The target is a DUF2442 domain-containing protein, and the sequence used here may be just one domain of it.

Target sequence: MTDIEYVDVVAVKALPDFHLWVRFSNGHEGVRDFRPLIAEGGPMAAQLRDAAVFNGVYVNDDVPAWPNGYEIDATNLHLKMMQEGLLIKTEAAE

The site under study spans helices, strands and loops, and mixes hydrophobic side chains with charged ones. The binder is a 92-residue minibinder, which begins without a reliably predicted pose on the target.

Starting binder: MRDREAFESAEFQEAVREFREFVEEMYYRSPYEYDGFDFSFFREVRKAIEARDRRRLEEAIEEFLDELENGDFEYRDELERLLRNLLRAAEQ

Here is the predicted structure of the unmutated complex.
Amino acid sequence: MTDIEYVDVVAVKALPDFHLWVRFSNGHEGVRDFRPLIAEGGPMAAQLRDAAVFNGVYVNDDVPAWPNGYEIDATNLHLKMMQEGLLIKTEAAE
Amino acid sequence: MRDREAFESAEFQEAVREFREFVEEMYYRSPYEYDGFDFSFFREVRKAIEARDRRRLEEAIEEFLDELENGDFEYRDELERLLRNLLRAAEQ
Repeated sequence: MTDIEYVDVVAVKALPDFHLWVRFSNGHEGVRDFRPLIAEGGPMAAQLRDAAVFNGVYVNDDVPAWPNGYEIDATNLHLKMMQEGLLIKTEAAE
Repeated sequence: MRDREAFESAEFQEAVREFREFVEEMYYRSPYEYDGFDFSFFREVRKAIEARDRRRLEEAIEEFLDELENGDFEYRDELERLLRNLLRAAEQ
């Protein structure tokens, strides 16, 4: 069983339909649907339903952050994306 | 280094294991539980442990304890206990 993998977020990109592409410091990357979080994550997360806010995502001190002040922990995001099967690792072509 | 020896002790490894289990419980139990718990402090503690740097660990723990004192984190007492156990175990 793999221990939790501690990572930073190094890049993010907002995609259509409240999807977010994320690249982590360990070379993993993937796309996650944030609509469940927006629906169930509380008042700050709910503000991301405004596309102008969601699309303003950026990396702040190694985590994804949004203009309304909402942030997501990088290691937590990585864990959830791993559990959901969303991560790939970029490797040299063989 | 003597700090590295403390960081390899069974006592320190047990303190780290307890701390990591608590942190993992927070991650698994409530993926939406962002407020009242600042994971960046966990990152600084982890980095100090990986560097086997006692003074860096002391600083990271003291900053974390200060944050807990000023907040309303539900599991504050347990987290404070875990942080102080880490610090004690890092001191031979």

Every structure and binding outcome here is computed, not measured. Replacements are always in the binder, and each variant is compared with the parent sequence, the best design up to that point.

## Positions 27 and 36

Should Tyr27Met and Gly36Glu go into affinity maturation? Yes; together they improve predicted binding, and both enter the parent sequence. A credible pose appears, with Met27 in helix 2 lying against the target's Ile4, Thr75, Asn76 and Leu79 and hydrogen-bonding through backbone to Lys80. Loop residue Glu36 makes no lasting contact. Flexible, nonpolar methionine plausibly suits this patch, but neither replacement is tested alone.

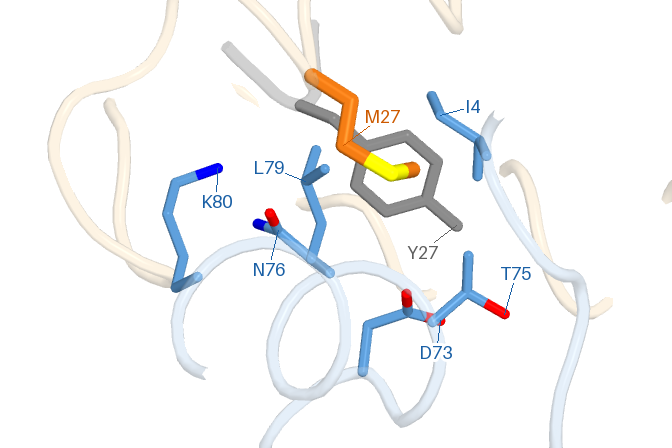
Tyr27Met near Ile4, Thr75, Asn76 and Leu79, with the old side chain gray, the new one orange and target residues blue. Throughout, dashed lines are the polar contacts of just the one model drawn; the discussion ignores those that don't recur across predictions.

## Positions 43 and 46

Is the variant with Arg43Lys and Arg46His worth synthesizing for tighter binding? No, it is predicted to bind far worse. In helix 3, Arg43 forms a salt bridge with the target's Asp8, hydrogen-bonds to the backbone of Val7 and Asp62, and touches Val63. Arg46 rests on the target's Tyr6. The variant has no dependable pose, and either replacement could be responsible.

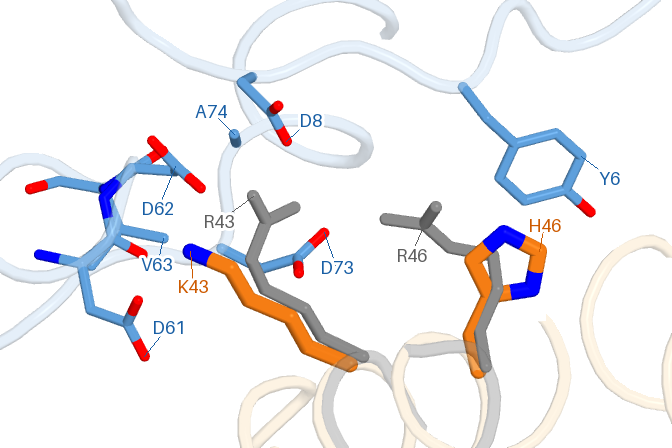
Arg43Lys and Arg46His overlaid on the parent's pose, near target Tyr6, Asp8 and Asp62.

## Position 40

Is the Ser40Val variant predicted to bind less well than the parent sequence? No, it is expected to bind better, and becomes the new parent. Ser40 in helix 3 only grazes the target's Asp73, whereas valine packs against both Ile72 and Asp73. Its branched, nonpolar side chain probably fills space that serine leaves open.

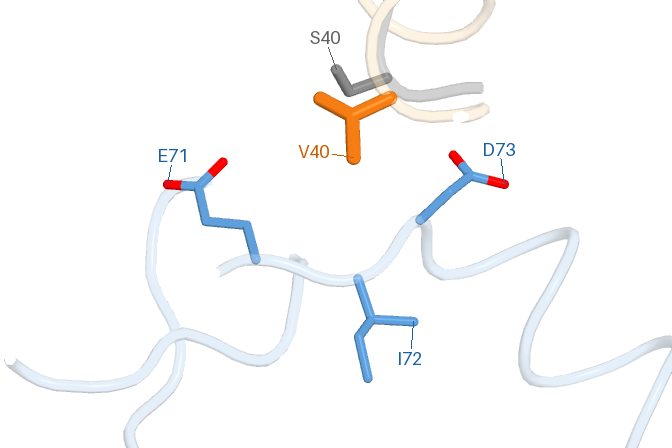
Ser40Val beside target Glu71, Ile72 and Asp73.

## Position 32

Should Tyr32Gln be carried into maturation? No; it sharply undermines modelled binding. Loop residue Tyr32 only brushes the target's Pro36, Glu40, Asn76 and Lys80, yet with glutamine no convincing pose remains. Such light contacts do not explain so large a loss.

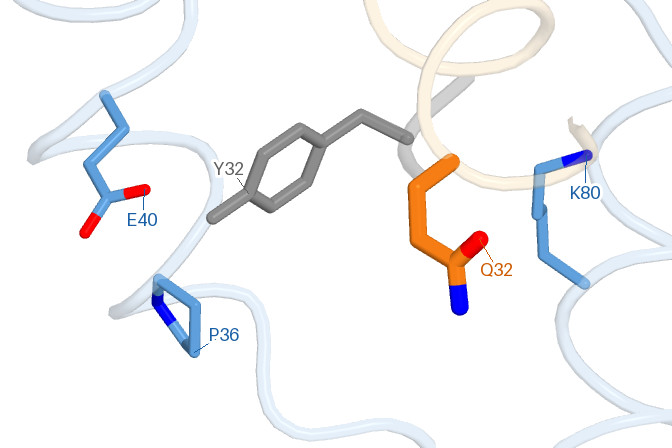
Tyr32Gln overlaid on the parent's pose, near target Pro36, Glu40 and Lys80.

## Position 43

Is Arg43Leu worth making if the goal is a tighter binder? No, its predicted binding is much worse, and it lacks a reliable pose. Leucine might pack against the target's Val63 and Asp73 as arginine does, but it cannot supply the salt bridge to Asp8 or the hydrogen bonds to the backbone. Those polar links appear to matter.

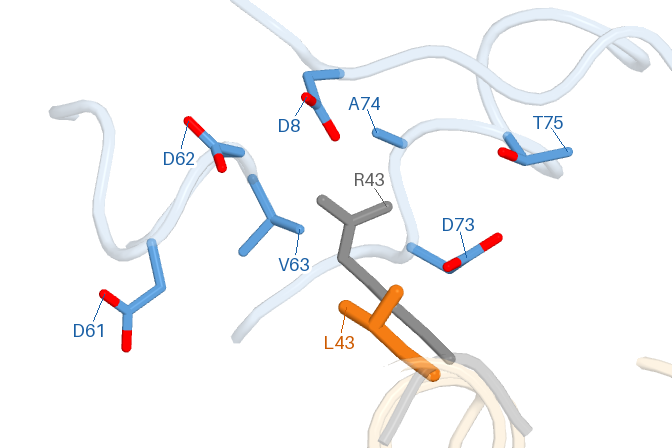
Arg43Leu overlaid on the parent's pose, near target Asp8, Asp62, Val63 and Asp73.

## Position 32 again

Does Tyr32Asp bind less well than the parent sequence in the prediction? Yes, far less well. Tyrosine's glancing contacts around the target's Pro36 and Lys80 give way to an uncertain pose. Since neutral glutamine also fares badly, the missing aromatic ring is a likelier cause than the added charge.

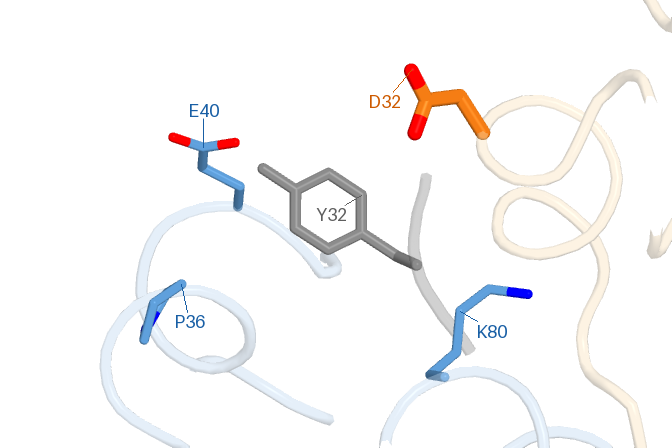
Tyr32Asp overlaid on the parent's pose, near target Pro36, Glu40 and Lys80.

## Position 24

Does Glu24Lys belong in the maturation round? No; it is predicted to weaken binding greatly. Glu24 in helix 2 lies against the target's Ile4 and Tyr6 and hydrogen-bonds to Tyr6. Lysine cannot accept a hydrogen bond as a carboxylate does, which may be why the binder no longer finds a clear pose.

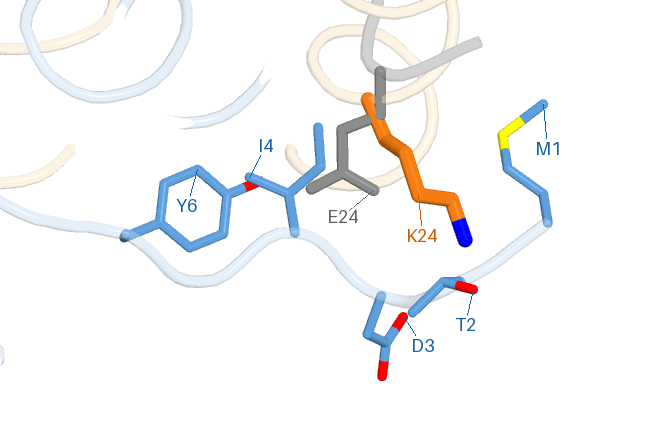
Glu24Lys near target Met1, Ile4 and Tyr6.

## Position 33

Is the Glu33Pro variant worth synthesizing? Yes, it is predicted to bind better, and it takes over as parent. Loop residue Glu33 has a salt bridge to the target's Arg32, a backbone hydrogen bond to Asn76, and contacts with Ile72, Leu77 and Lys80. Proline instead settles on the target's Pro36, Leu37 and Glu40.

The binder's Tyr32 also gains packing against target Arg32 and Leu37 and a hydrogen bond to the backbone of target Asp33. Proline's rigid ring may hold the loop in a shape that seats both residues.

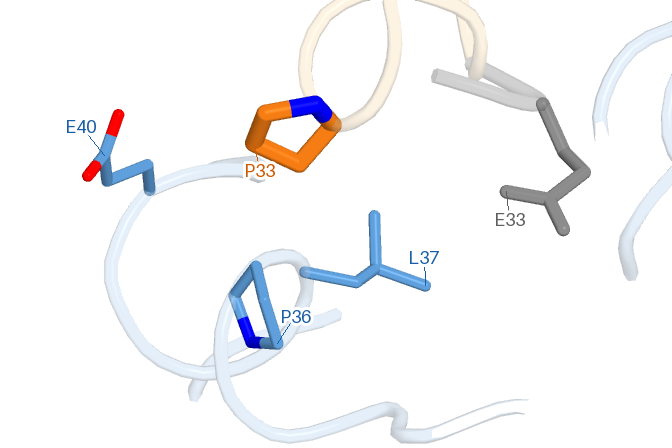
Glu33Pro near target Pro36, Leu37 and Glu40, with the old binder overlaid on the new pose.

## Another residue at 43

Is Arg43His expected to bind less well than the parent sequence? Yes, less well. Histidine hydrogen-bonds to the backbone of the target's Asp61 and touches Asp62 and Val63, but the links to Val7 and Asp8 are gone. The pose shifts: the binder's Tyr28 gains target Ile4, Asp73 and Thr75, while Met27 loses Ile4, Thr75 and Asn76. Histidine, shorter and mostly uncharged, seems unable to reproduce arginine's anchoring.

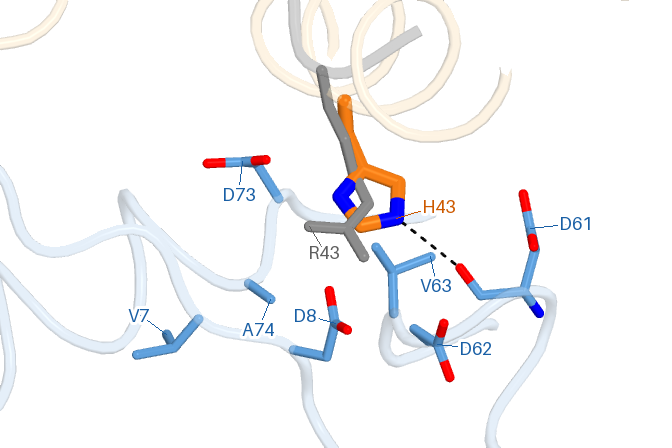
Arg43His among target Val7, Asp8, Asp61, Asp62 and Val63.

## Position 24 again

Should Glu24Val go forward for maturation? No; computed binding drops steeply, with no trustworthy pose. A hydrophobic residue might seem suited to the target's Ile4 and Tyr6, but valine is short and, like lysine, cannot accept a hydrogen bond. Glutamate's reach and polar tip may both count.

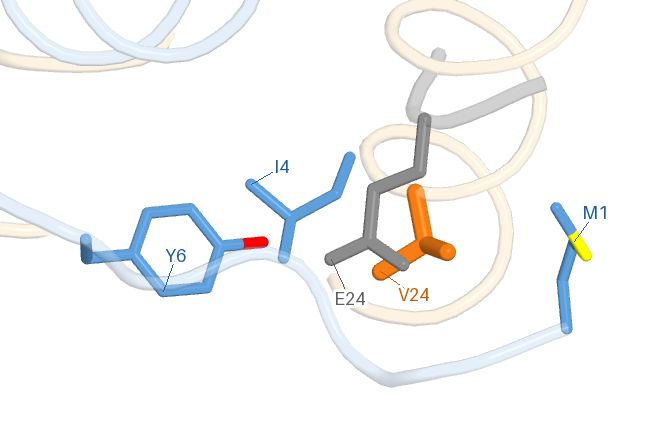
Glu24Val near target Met1, Ile4 and Tyr6.

## Position 65

Would Leu65Ile be worth making for tighter binding? No, it is predicted to bind far worse. Neither residue at this helix 4 position keeps contact with the target. Even so, the binder's Met27 loses target Leu79, and Tyr32 loses target Arg32 and Asp33. The effect looks indirect, perhaps from isoleucine's branching disturbing the binder's own packing.

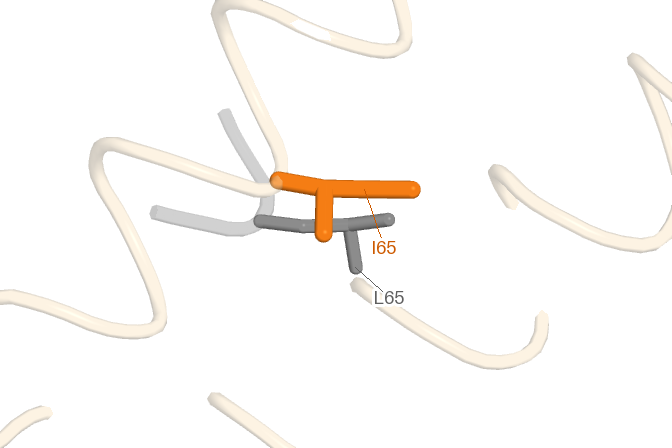
Leu65Ile, with no target residue close enough to be drawn.

## Positions 40 and 46

Does the variant with Val40Leu and Arg46Tyr trail the parent sequence in predicted binding? Yes, by a wide margin. Val40 fits against the target's Glu71, Ile72 and Asp73, and Arg46 against Tyr6, but the variant has no settled pose. Leucine may be too large, or tyrosine a poor substitute for arginine; the pair cannot tell us which.

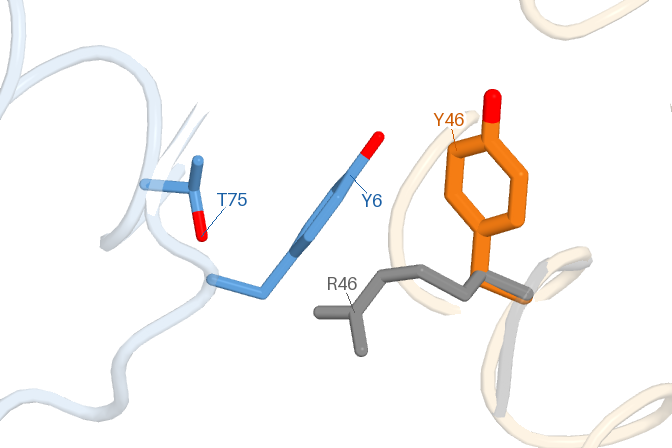
Arg46Tyr overlaid on the parent's pose, near target Tyr6 and Thr75.

## Positions 20 and 39

Should Arg20Phe and Phe39His enter the maturation round? No; together they badly damage modelled binding and leave the pose uncertain. Arg20 in helix 2 just skims the target's Tyr6, while Phe39 in helix 3 presses on Asp73 and Asn76. A smaller, more polar ring could weaken that packing, though Arg20Phe may also contribute.

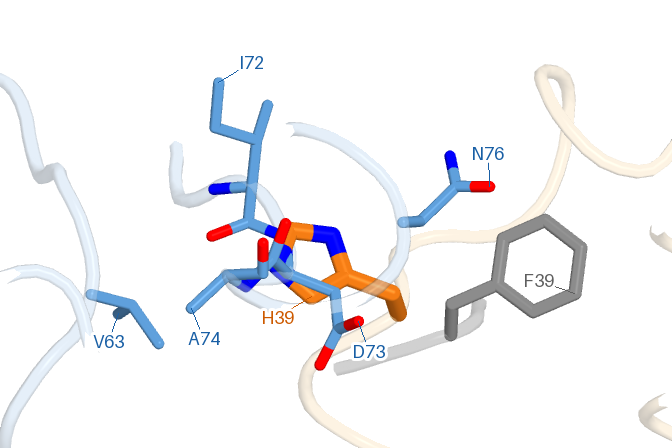
Phe39His overlaid on the parent's pose, near target Asp73 and Asn76.

## Position 39

Is Phe39Leu a variant worth synthesizing? No, it is expected to bind much worse. Leucine still touches the target's Asp73 and Asn76, but Met27 loses target Thr75 and Leu79, and Tyr32 loses its hydrogen bond to target Asp33. Hydrophobicity alone appears insufficient, and the large phenyl ring may help position other parts of the binder.

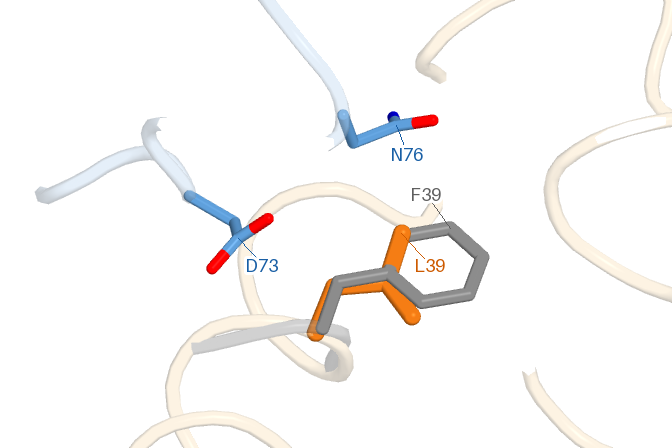
Phe39Leu beside target Asp73 and Asn76.

## Positions 24 and 32

With Glu24Asp and Tyr32Asn, is binding predicted to fall below that of the parent sequence? Yes, far below. Asp24 keeps contact with the target's Ile4 and the hydrogen bond to Tyr6, but no longer packs against that ring. Asn32 trades tyrosine's hold on target Arg32, Asp33, Pro36 and Leu37 for faint contacts with Leu37, Asn76 and Lys80.

The pose moves, and although the binder's Tyr34 gains target Leu37, Pro33 loses Pro36 and Leu37, and Met27 loses Leu79. This fits a need for the ring at 32, but Glu24Asp may share the blame.

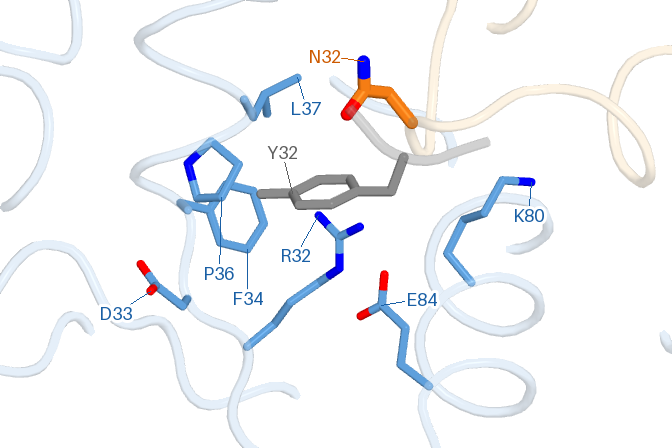
Tyr32Asn near target Arg32, Asp33, Pro36, Leu37 and Lys80.

## Position 44

Should Glu44Arg go into affinity maturation? Yes; it boosts predicted binding and joins the parent sequence. Glu44 in helix 3 sits close to the target's Asp61, a like charge, whereas arginine forms a salt bridge with the target's Glu71. Exchanging repulsion for attraction probably outweighs Met27's lost contact with target Ile4.

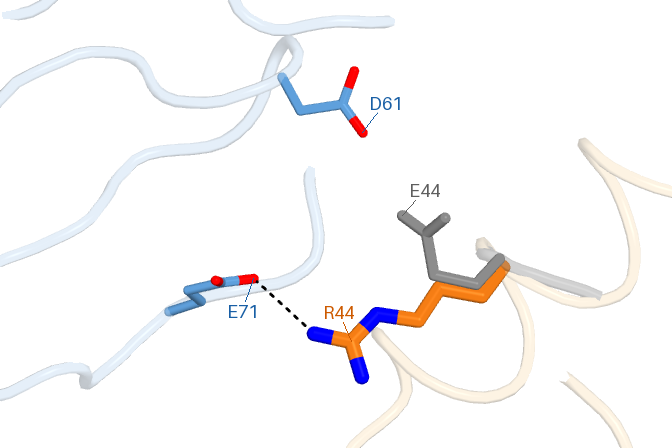
Glu44Arg near target Asp61 and Glu71.

## Positions 34 and 79

Is the variant with Tyr34Glu and Leu79Gln worth making? No, its computed binding is far worse. Loop residue Tyr34 rests on the target's Glu40, while glutamate pairs with target Arg32 and touches Ile72, Asn76 and Leu77. The binder's position 79, in helix 5, has no stable target contact either way.

Arg43 gains a salt bridge to target Asp73 and Met27 regains Ile4, but Met27 and Tyr28 both lose target Leu79, and Tyr28 loses its backbone hydrogen bond to Gln83. This variant cannot separate the two replacements.

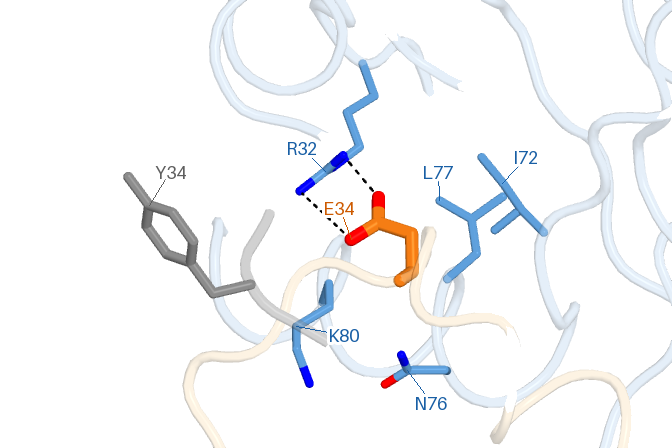
Tyr34Glu near target Arg32, Ile72, Asn76 and Leu77, with the old binder overlaid on the new pose.

## Position 88

Is Arg88Glu predicted to bind less well than the parent sequence? No, about as well, and the parent stays unchanged. Neither side chain at this helix 5 position engages the target steadily, which probably explains why reversing the charge matters so little.

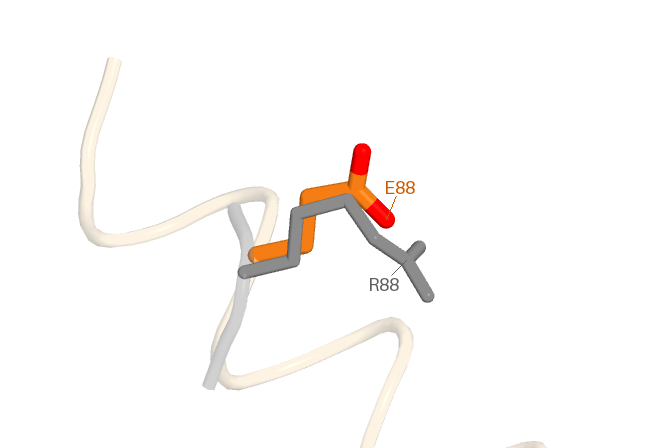
Arg88Glu, with no target residue near enough to be drawn.

## Position 34

Should Tyr34Glu on its own go into maturation? No; it greatly undermines predicted binding even without Leu79Gln. Glutamate again leaves the target's Glu40 for a salt bridge with Arg32, this time also touching Leu37. The binder's Tyr32 loses target Arg32 and Asp33, and Tyr28 loses its bond to Gln83. The new charge pair seems to come at the expense of the loop's fit.

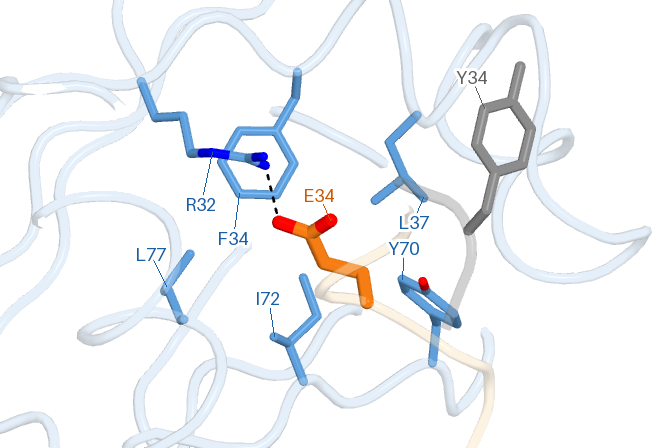
Tyr34Glu near target Arg32 and Leu37, with the old binder overlaid on the new pose.

## What this target wants

The best design carries Tyr27Met, Glu33Pro, Gly36Glu, Ser40Val and Glu44Arg. It is predicted to bind far better than the start, with a confidently modelled interface.

Final binder: MRDREAFESAEFQEAVREFREFVEEMMYRSPYPYDEFDFVFFRRVRKAIEARDRRRLEEAIEEFLDELENGDFEYRDELERLLRNLLRAAEQ

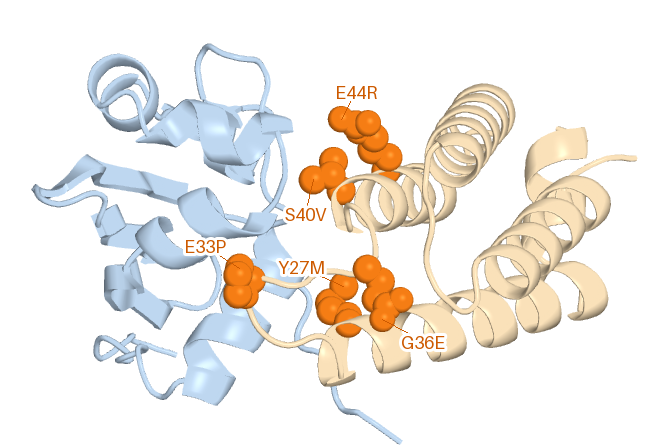
The final complex, with the target pale blue, the binder pale orange and side chains that differ from the start as orange spheres.

In helix 2, the predictions favor glutamate at 24 to hydrogen-bond with the target's Tyr6, with Met27 and Tyr28 covering target Leu79. In the following loop they favor tyrosines at 32 and 34 around a proline at 33, meeting the target's Pro36, Leu37 and Glu40.

In helix 3, they favor phenylalanine at 39 and a compact hydrophobic valine at 40, both against the target's Asp73. Positive charge suits the nearby acidic residues: Arg43 and Lys47 pair with target Asp8, and Arg44 with target Glu71. Phe42 and Arg46 lie against target Tyr6, though neither is tested alone.

The predictions argue against giving up the rings at 32, 34 or 39, replacing Glu24 or Arg43, or placing an acid at 44. They also warn that a new salt bridge can cost more than it brings, and that even a conservative replacement away from the interface, such as Leu65Ile, can disturb it.